The target is a pentapeptide repeat-containing protein from Actinomycetes.

Target sequence: MSRSANLAEHDFEDDVAYRALDYTGLDLSGRVVRSLEVEECRFADCDMANVLASQTTVADCTLHNSRMTGSKWPEGVFRDVVFSSCRIDLSSFRFATFRRTVFRDCNLRETDFQDADLRRVRFESCDLRGAQFANAQLGEAKFTDCHLLGIGGVTSLRGAIVDSDDLGGLAYSLAAALGIKITDRRG

Starting minibinder sequence: ESELGKLPEGEKEEIRKILKEIDEAGDNIDDAINDAGDTSADGKETKETVKEIYRATNAIRKLLK

Here is the predicted structure of the unmutated complex.
Amino acid sequence: MSRSANLAEHDFEDDVAYRALDYTGLDLSGRVVRSLEVEECRFADCDMANVLASQTTVADCTLHNSRMTGSKWPEGVFRDVVFSSCRIDLSSFRFATFRRTVFRDCNLRETDFQDADLRRVRFESCDLRGAQFANAQLGEAKFTDCHLLGIGGVTSLRGAIVDSDDLGGLAYSLAAALGIKITDRRG
Amino acid sequence: ESELGKLPEGEKEEIRKILKEIDEAGDNIDDAINDAGDTSADGKETKETVKEIYRATNAIRKLLK
Repeated sequence: MSRSANLAEHDFEDDVAYRALDYTGLDLSGRVVRSLEVEECRFADCDMANVLASQTTVADCTLHNSRMTGSKWPEGVFRDVVFSSCRIDLSSFRFATFRRTVFRDCNLRETDFQDADLRRVRFESCDLRGAQFANAQLGEAKFTDCHLLGIGGVTSLRGAIVDSDDLGGLAYSLAAALGIKITDRRG
Repeated sequence: ESELGKLPEGEKEEIRKILKEIDEAGDNIDDAINDAGDTSADGKETKETVKEIYRATNAIRKLLK
């Protein structure tokens, strides 16, 4: 069973490894760390806005109802992670690797996934409007009940699985990728 | 500074490529267990072994700095 974390002993710091901790209701916002490792941890009701966590490993963790707005995870590694009901808007996962990871009920608006390895990742009931996927790998990634309007780098979705109900949101991005000019005549 | 950190940058990069290959092998093993639906004690023990491998590759990366 995990034990409760506290910031006196378990704050985010460079080069530390934490295992089997429960970060509930903690304010971790604005931390700047590198090479952090968290494993078998639970993050619930946490504020992690504007965290910069370089080369950080998150494994066997759940992140629930937590604010990650503006956080950056360059070259992060996420293995066996569930993000549920998180605010992840304006965040960056550039060059990150995701394995066996699910985003469920998350706000991912304008999130930067450029150069990320998202193969087999699941996005379920997520708001992905304006998210950027240029140079990402999305083979066998699955999008179910997602809002996809305005995503960038849409050609990176090669091999992805998209629910037919979500396809309409991709129309502008697909047309732009093909060089099709769209005119909007109303009224 | 570790002995690995003193290596020429070219040799460090070769080691990083090997570490990436080891991580990918671990990911493939984990994926195969999941794809087979294996929830047995043996499958769980194998996944624990893979976690130890990831901890080792990360430790080596820290020594290369």

All structures and binding effects here are computed rather than measured, and it would take experiments to confirm them.

## Variant 1: K65R

The binder's C-terminal K65 hydrogen-bonds to target S35 and sits near the like-charged R34. With K65R, the binder is predicted to be tighter than the starting design, and this variant becomes the incumbent. Arginine keeps both neighbours and adds a salt bridge to target D15. Its longer reach and broad guanidinium group probably let it engage D15 and S35 together.

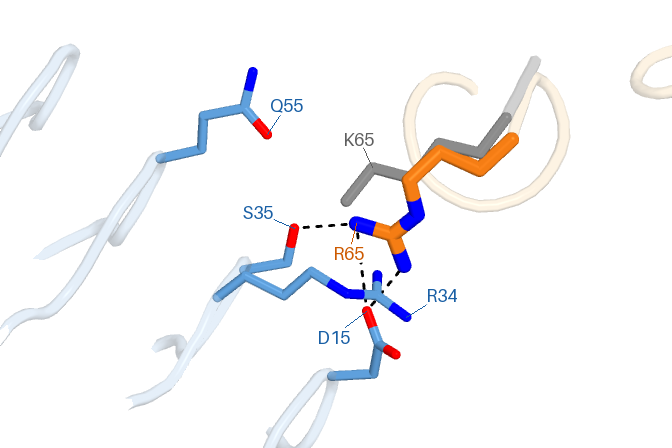
K65R near target D15, R34, S35 and Q55, with the old side chain gray, the new one orange and target residues blue. Dashes in these pictures mark polar contacts in a single prediction; the text follows the consensus of the predictions, so the two can differ.

## Variant 2: E24L

E24, in the binder's first helix, only grazes target R99 and R119. If we introduce E24L, the prediction is looser binding than the incumbent's. Leucine makes equally little contact, while binder D27 loses its salt bridge to target R100. An acid may be useful beside these arginines even without close contact.

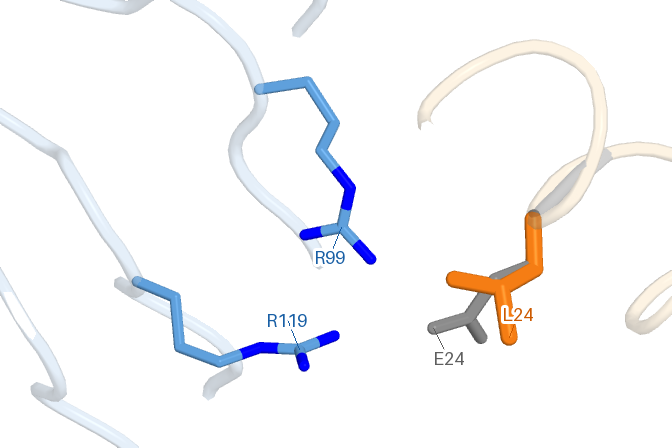
E24L beside target R99 and R119.

## Variant 3: D27Q

Binder D27, also in helix 1, forms salt bridges with target R79, R99 and R100 and rests against R99. D27Q is computed to give a far worse binder than the incumbent. The variant cannot be placed reliably on the target, so there are no new contacts to read. Presumably a neutral amide cannot replace a carboxylate amid so much positive charge.

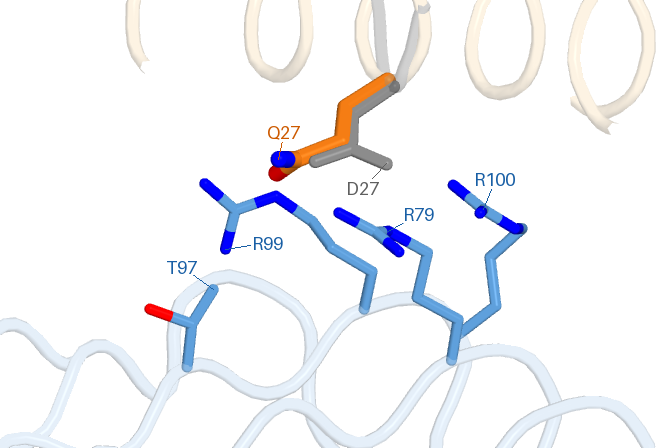
D27Q laid onto the earlier design's pose, with target R79, T97, R99 and R100.

## Variant 4: N58D

In the binder's second helix, N58 lies against target E37 and hydrogen-bonds to T57. The predicted verdict on N58D is much weaker binding than the incumbent's. The T57 bond disappears, and a negative charge now sits beside E37. Binder R65 also trades its D15 salt bridge for a hydrogen bond to target Q55. Since the shape hardly changes, repulsion and the loss of the amide donor are the likely causes.

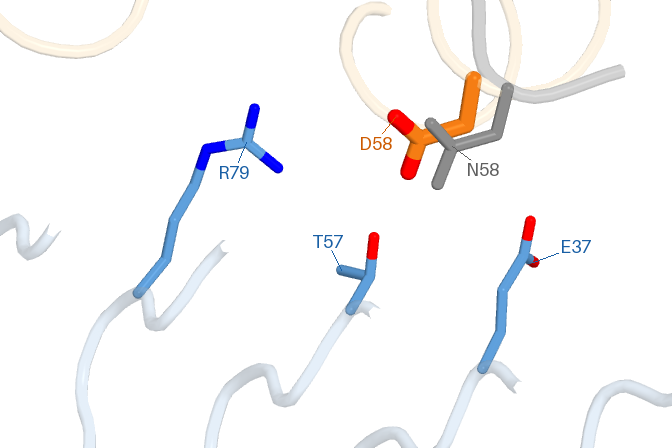
N58D with target E37, T57 and R79.

## Variant 5: R65Y

The incumbent's R65 pairs with target D15 and hydrogen-bonds to S35, close to R34. With R65Y, the modelled association seems to deteriorate. Tyrosine hydrogen-bonds to target Q55 but keeps none of the earlier contacts. Removing the positive charge near R34 apparently does not repay that loss.

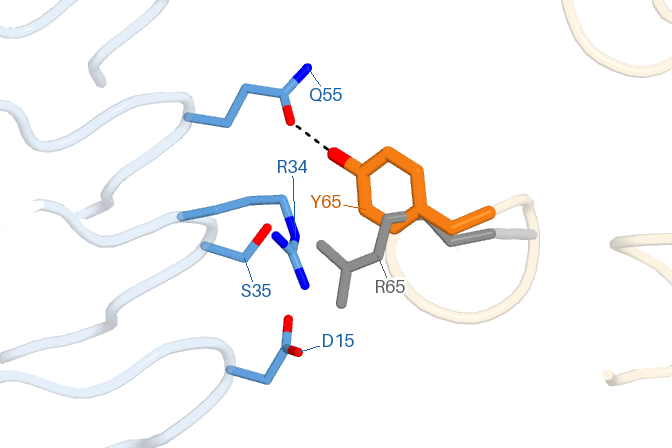
R65Y among target D15, R34, S35 and Q55.

## Variant 6: D27G

D27G removes the binder side chain that bridges to target R79, R99 and R100. The result is expected to be looser than the incumbent. Glycine only brushes R99, and the missing salt bridges probably explain the decline. Glycine's low helix propensity may contribute too.

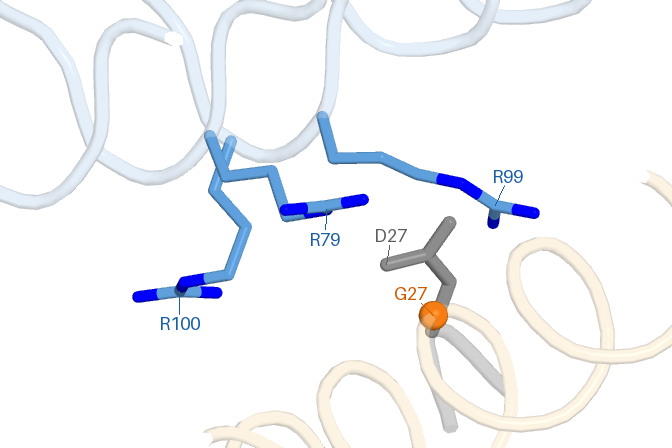
D27G facing target R79, R99 and R100.

## Variant 7: R55E

Binder R55, in helix 2, forms a salt bridge with target E39 while lying near the positive R19. If we reverse its charge with R55E, predicted binding falls far below the incumbent's. No dependable binding arrangement emerges. Glutamate might in principle attract R19, but turning the E39 pairing into a repulsion likely matters more.

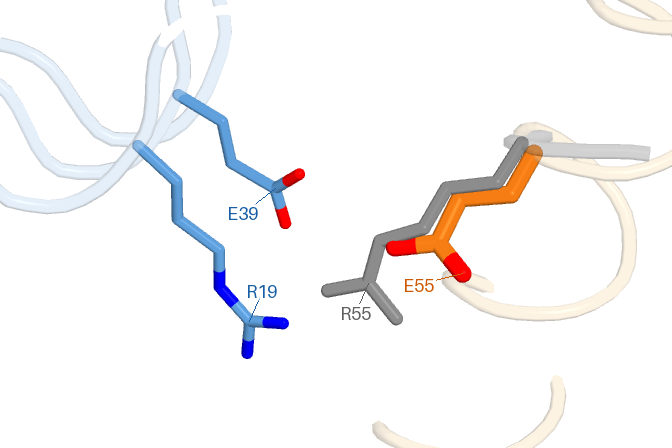
R55E superimposed on the earlier design's pose, with target R19 and E39.

## Variant 8: K62L

Late in helix 2, binder K62 forms a salt bridge with target E37, leans on D15 and hydrogen-bonds to the D15 backbone. K62L is predicted to make a much poorer binder than the incumbent. Its position on the target becomes uncertain. Leucine's side chain has neither a charge nor a hydrogen-bond donor, which suggests that lysine's amino group is what this site needs.

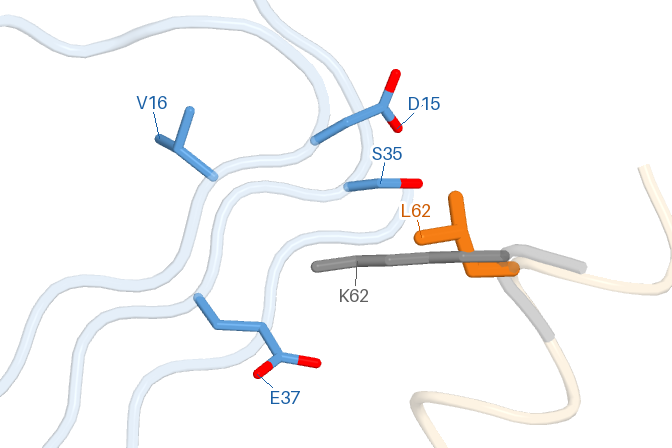
K62L near target D15, V16, S35 and E37.

## Variant 9: D23K

Binder D23 sits one helical turn before D27 and also pairs with target R79. For D23K, the computed verdict is a large drop from the incumbent. The complex cannot be modelled with confidence. The likely trouble is that lysine removes a salt bridge and points a positive charge at an arginine.

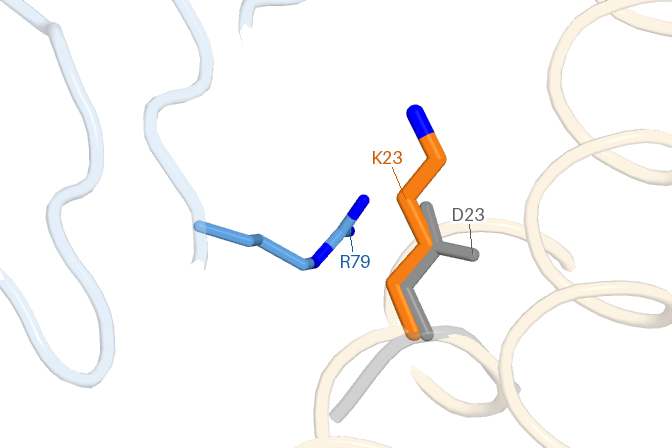
D23K laid onto the earlier design's pose, beside target R79.

## Variant 10: G10A

G10 lies early in the binder's first helix and has no consistent contact with the target. With G10A, the predicted association seems to hold at the incumbent's level. Alanine stays clear of the target as well. It generally suits a helix better than glycine, but no benefit shows here, and the change is not carried forward.

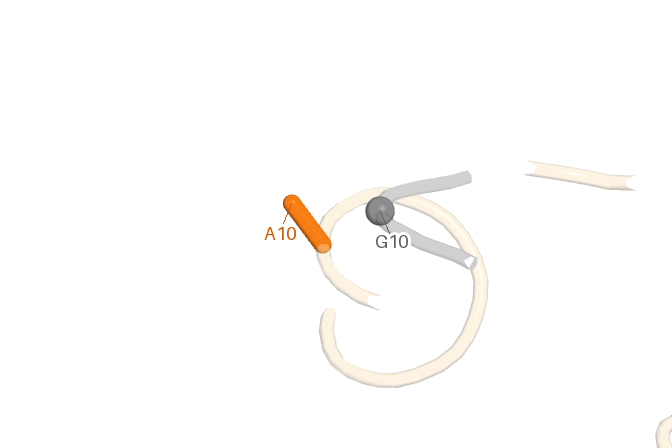
G10A, with no target residue close enough to draw.

## Variant 11: D30V

Binder D30, in helix 1, rests against target R100 and forms a salt bridge with it, but is also near the acidic D80. D30V is predicted to bind more tightly than the incumbent, so it is kept alongside K65R. Valine gives up the salt bridge yet still presses against R100, and binder K62 now nestles against target E37. Relief of the repulsion from D80 plausibly outweighs the lost pairing, especially with other binder acids near R100.

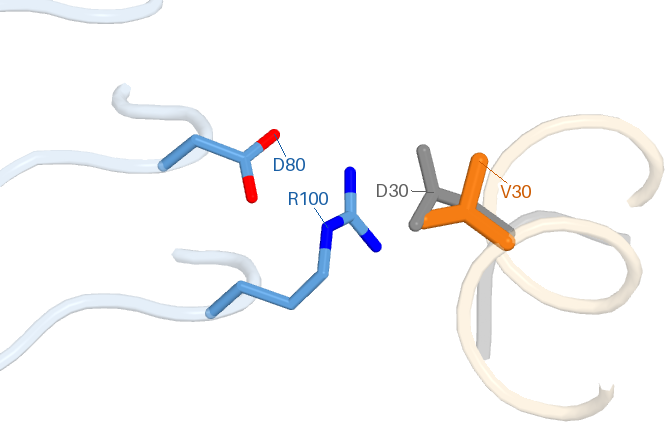
D30V with target D80 and R100.

## Variant 12: D27I

In the new incumbent, D27 still pairs with target R79, R99 and R100. If we introduce D27I, we see far looser binding in the prediction. No trustworthy placement is found for this variant. Glutamine, glycine and isoleucine all fall short here, pointing to a need for the negative charge, though the contacts do not explain why glycine's penalty is milder.

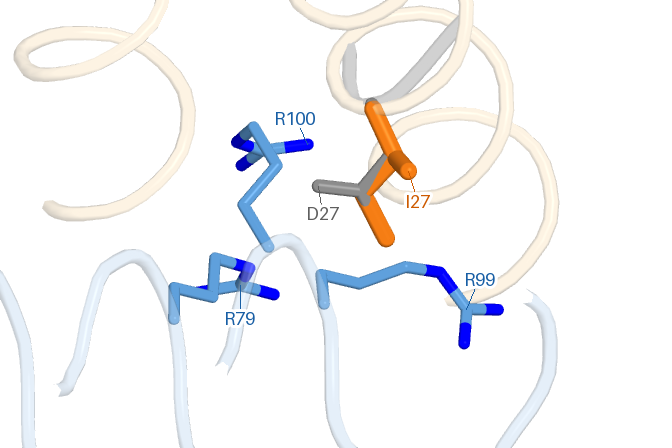
D27I overlaid on the earlier design's pose, with target R79, R99 and R100.

## Variant 13: R65W

At the binder's tip, R65 holds its salt bridge to target D15 next to R34. R65W is modelled as a worse binder than the incumbent. Tryptophan lies against target R34 and Q55, but the D15 bridge is gone, as is binder K62's hydrogen bond to the D15 backbone. As with tyrosine, the aromatic residue's new contacts seem worth less than engaging D15.

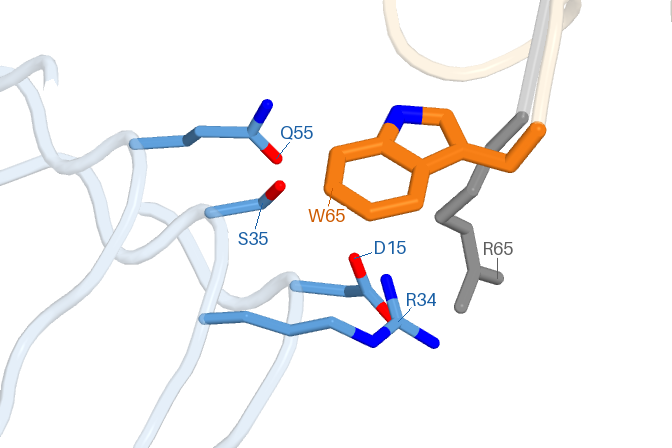
R65W among target D15, R34, S35 and Q55.

## Variant 14: R55V

R55V puts a small, neutral side chain where the binder's arginine pairs with target E39 near R19. The predicted verdict is weaker binding than the incumbent's. Valine makes no lasting contact with the target, and binder K62 loses its snug fit against target E37. Taken with R55E, this suggests that losing the E39 bridge is costly and facing E39 with an acid is costlier.

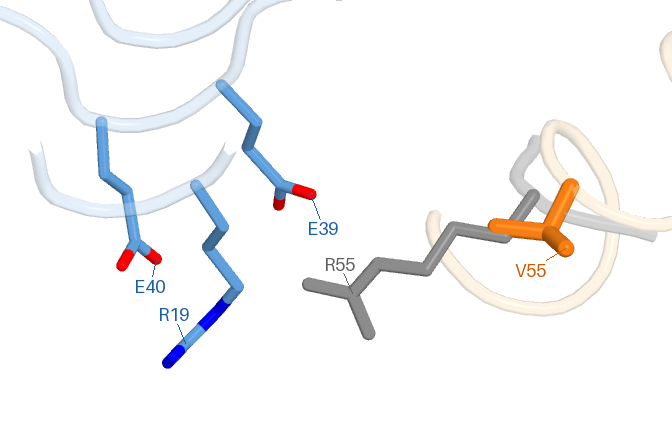
R55V near target R19, E39 and E40.

## Variant 15: N58Y

Binder N58 is a compact residue that touches target E37 and hydrogen-bonds to T57. With N58Y, the computed association seems to weaken relative to the incumbent. Tyrosine still contacts E37 and hydrogen-bonds to the backbone of target V16 and S35. However, the T57 bond is lost, and binder K62 loses both its packing and its salt bridge with E37. The large ring probably gains its contacts at its neighbour's expense.

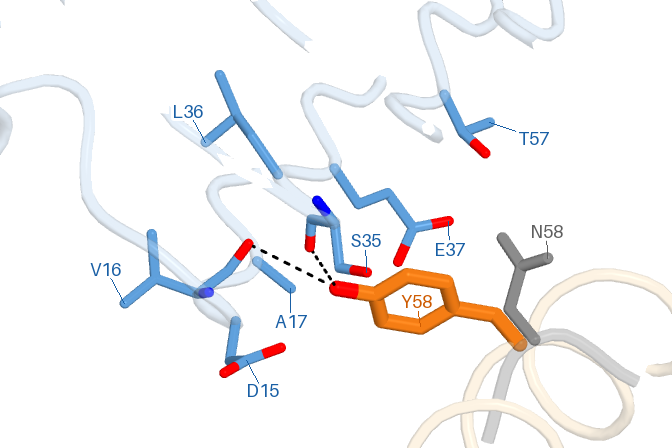
N58Y with target D15, V16, A17, S35, L36, E37 and T57.

## Variant 16: K51R

Binder K51, in helix 2, forms salt bridges with target E40 and D60. K51R is predicted to be about on par with the incumbent and is not kept. Arginine retains D60 but lets go of E40, while binder E48 picks up a salt bridge to target R19. The positive charge is preserved, and the exchanged pairings may roughly cancel.

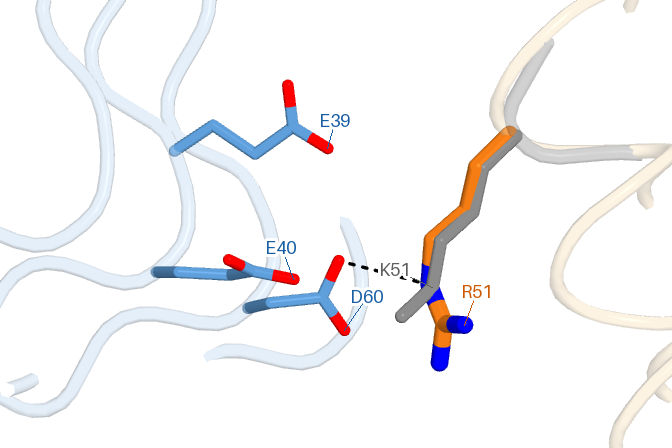
K51R beside target E39, E40 and D60.

## Variant 17: Y54F

The ring of binder Y54, in helix 2, lies against target R79. If we remove its hydroxyl with Y54F, predicted binding is tighter than the incumbent's, and the change is kept. Phenylalanine preserves the R79 contact, and binder D27 now sits snugly against that arginine too. Meanwhile, binder K51 loses its bridge to target E40, and binder K62 its close packing with target E37. A better fit around R79 may be responsible, but these mixed shifts do not settle it.

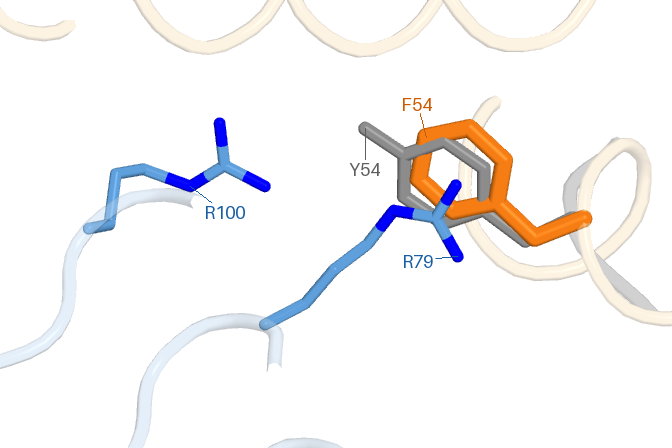
Y54F with target R79 and R100.

## What the target wants from a binder

The best design combines K65R, D30V and Y54F. It is predicted to bind far better than the start, and its interface is modelled with confidence.

Final sequence: ESELGKLPEGEKEEIRKILKEIDEAGDNIVDAINDAGDTSADGKETKETVKEIFRATNAIRKLLR

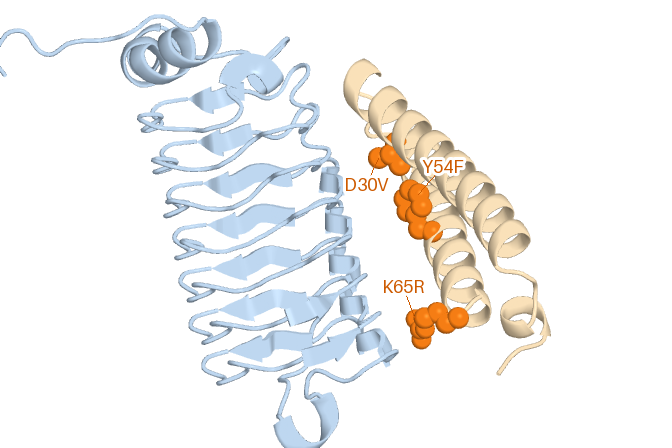
The whole final complex, with the target pale blue, the binder pale orange and the changed side chains V30, F54 and R65 as orange spheres.

On helix 1, the predictions favor acids facing the target's arginines. Binder D27 is central, engaging R79, R99 and R100, and D23 supports it at R79. Binder E24 is also worth keeping, and it pairs with target R119 in the final model. Binder D31 and D35 bridge to target R100 and R120 respectively, though no variant tests them. Two binder positions prefer a nonpolar side chain against an arginine: valine at 30, where target D80 is close by, and phenylalanine at 54.

On helix 2 and the C-terminus, the predictions favor positive charges facing the target's acids. That means lysine or arginine at binder position 51 for target D60, R55 for target E39, K62 for target E37 and R65 for target D15. Binder position 58 does best with the small, neutral asparagine, which reaches target T57.

The changes to avoid are charge reversal at binder positions 23 and 55, loss of charge at 24, 27, 55 and 62, an acid or a bulky ring at 58, and aromatics at 65. In these models, a new contact is worth having only after allowing for the like charges around it and the neighbouring interactions it displaces.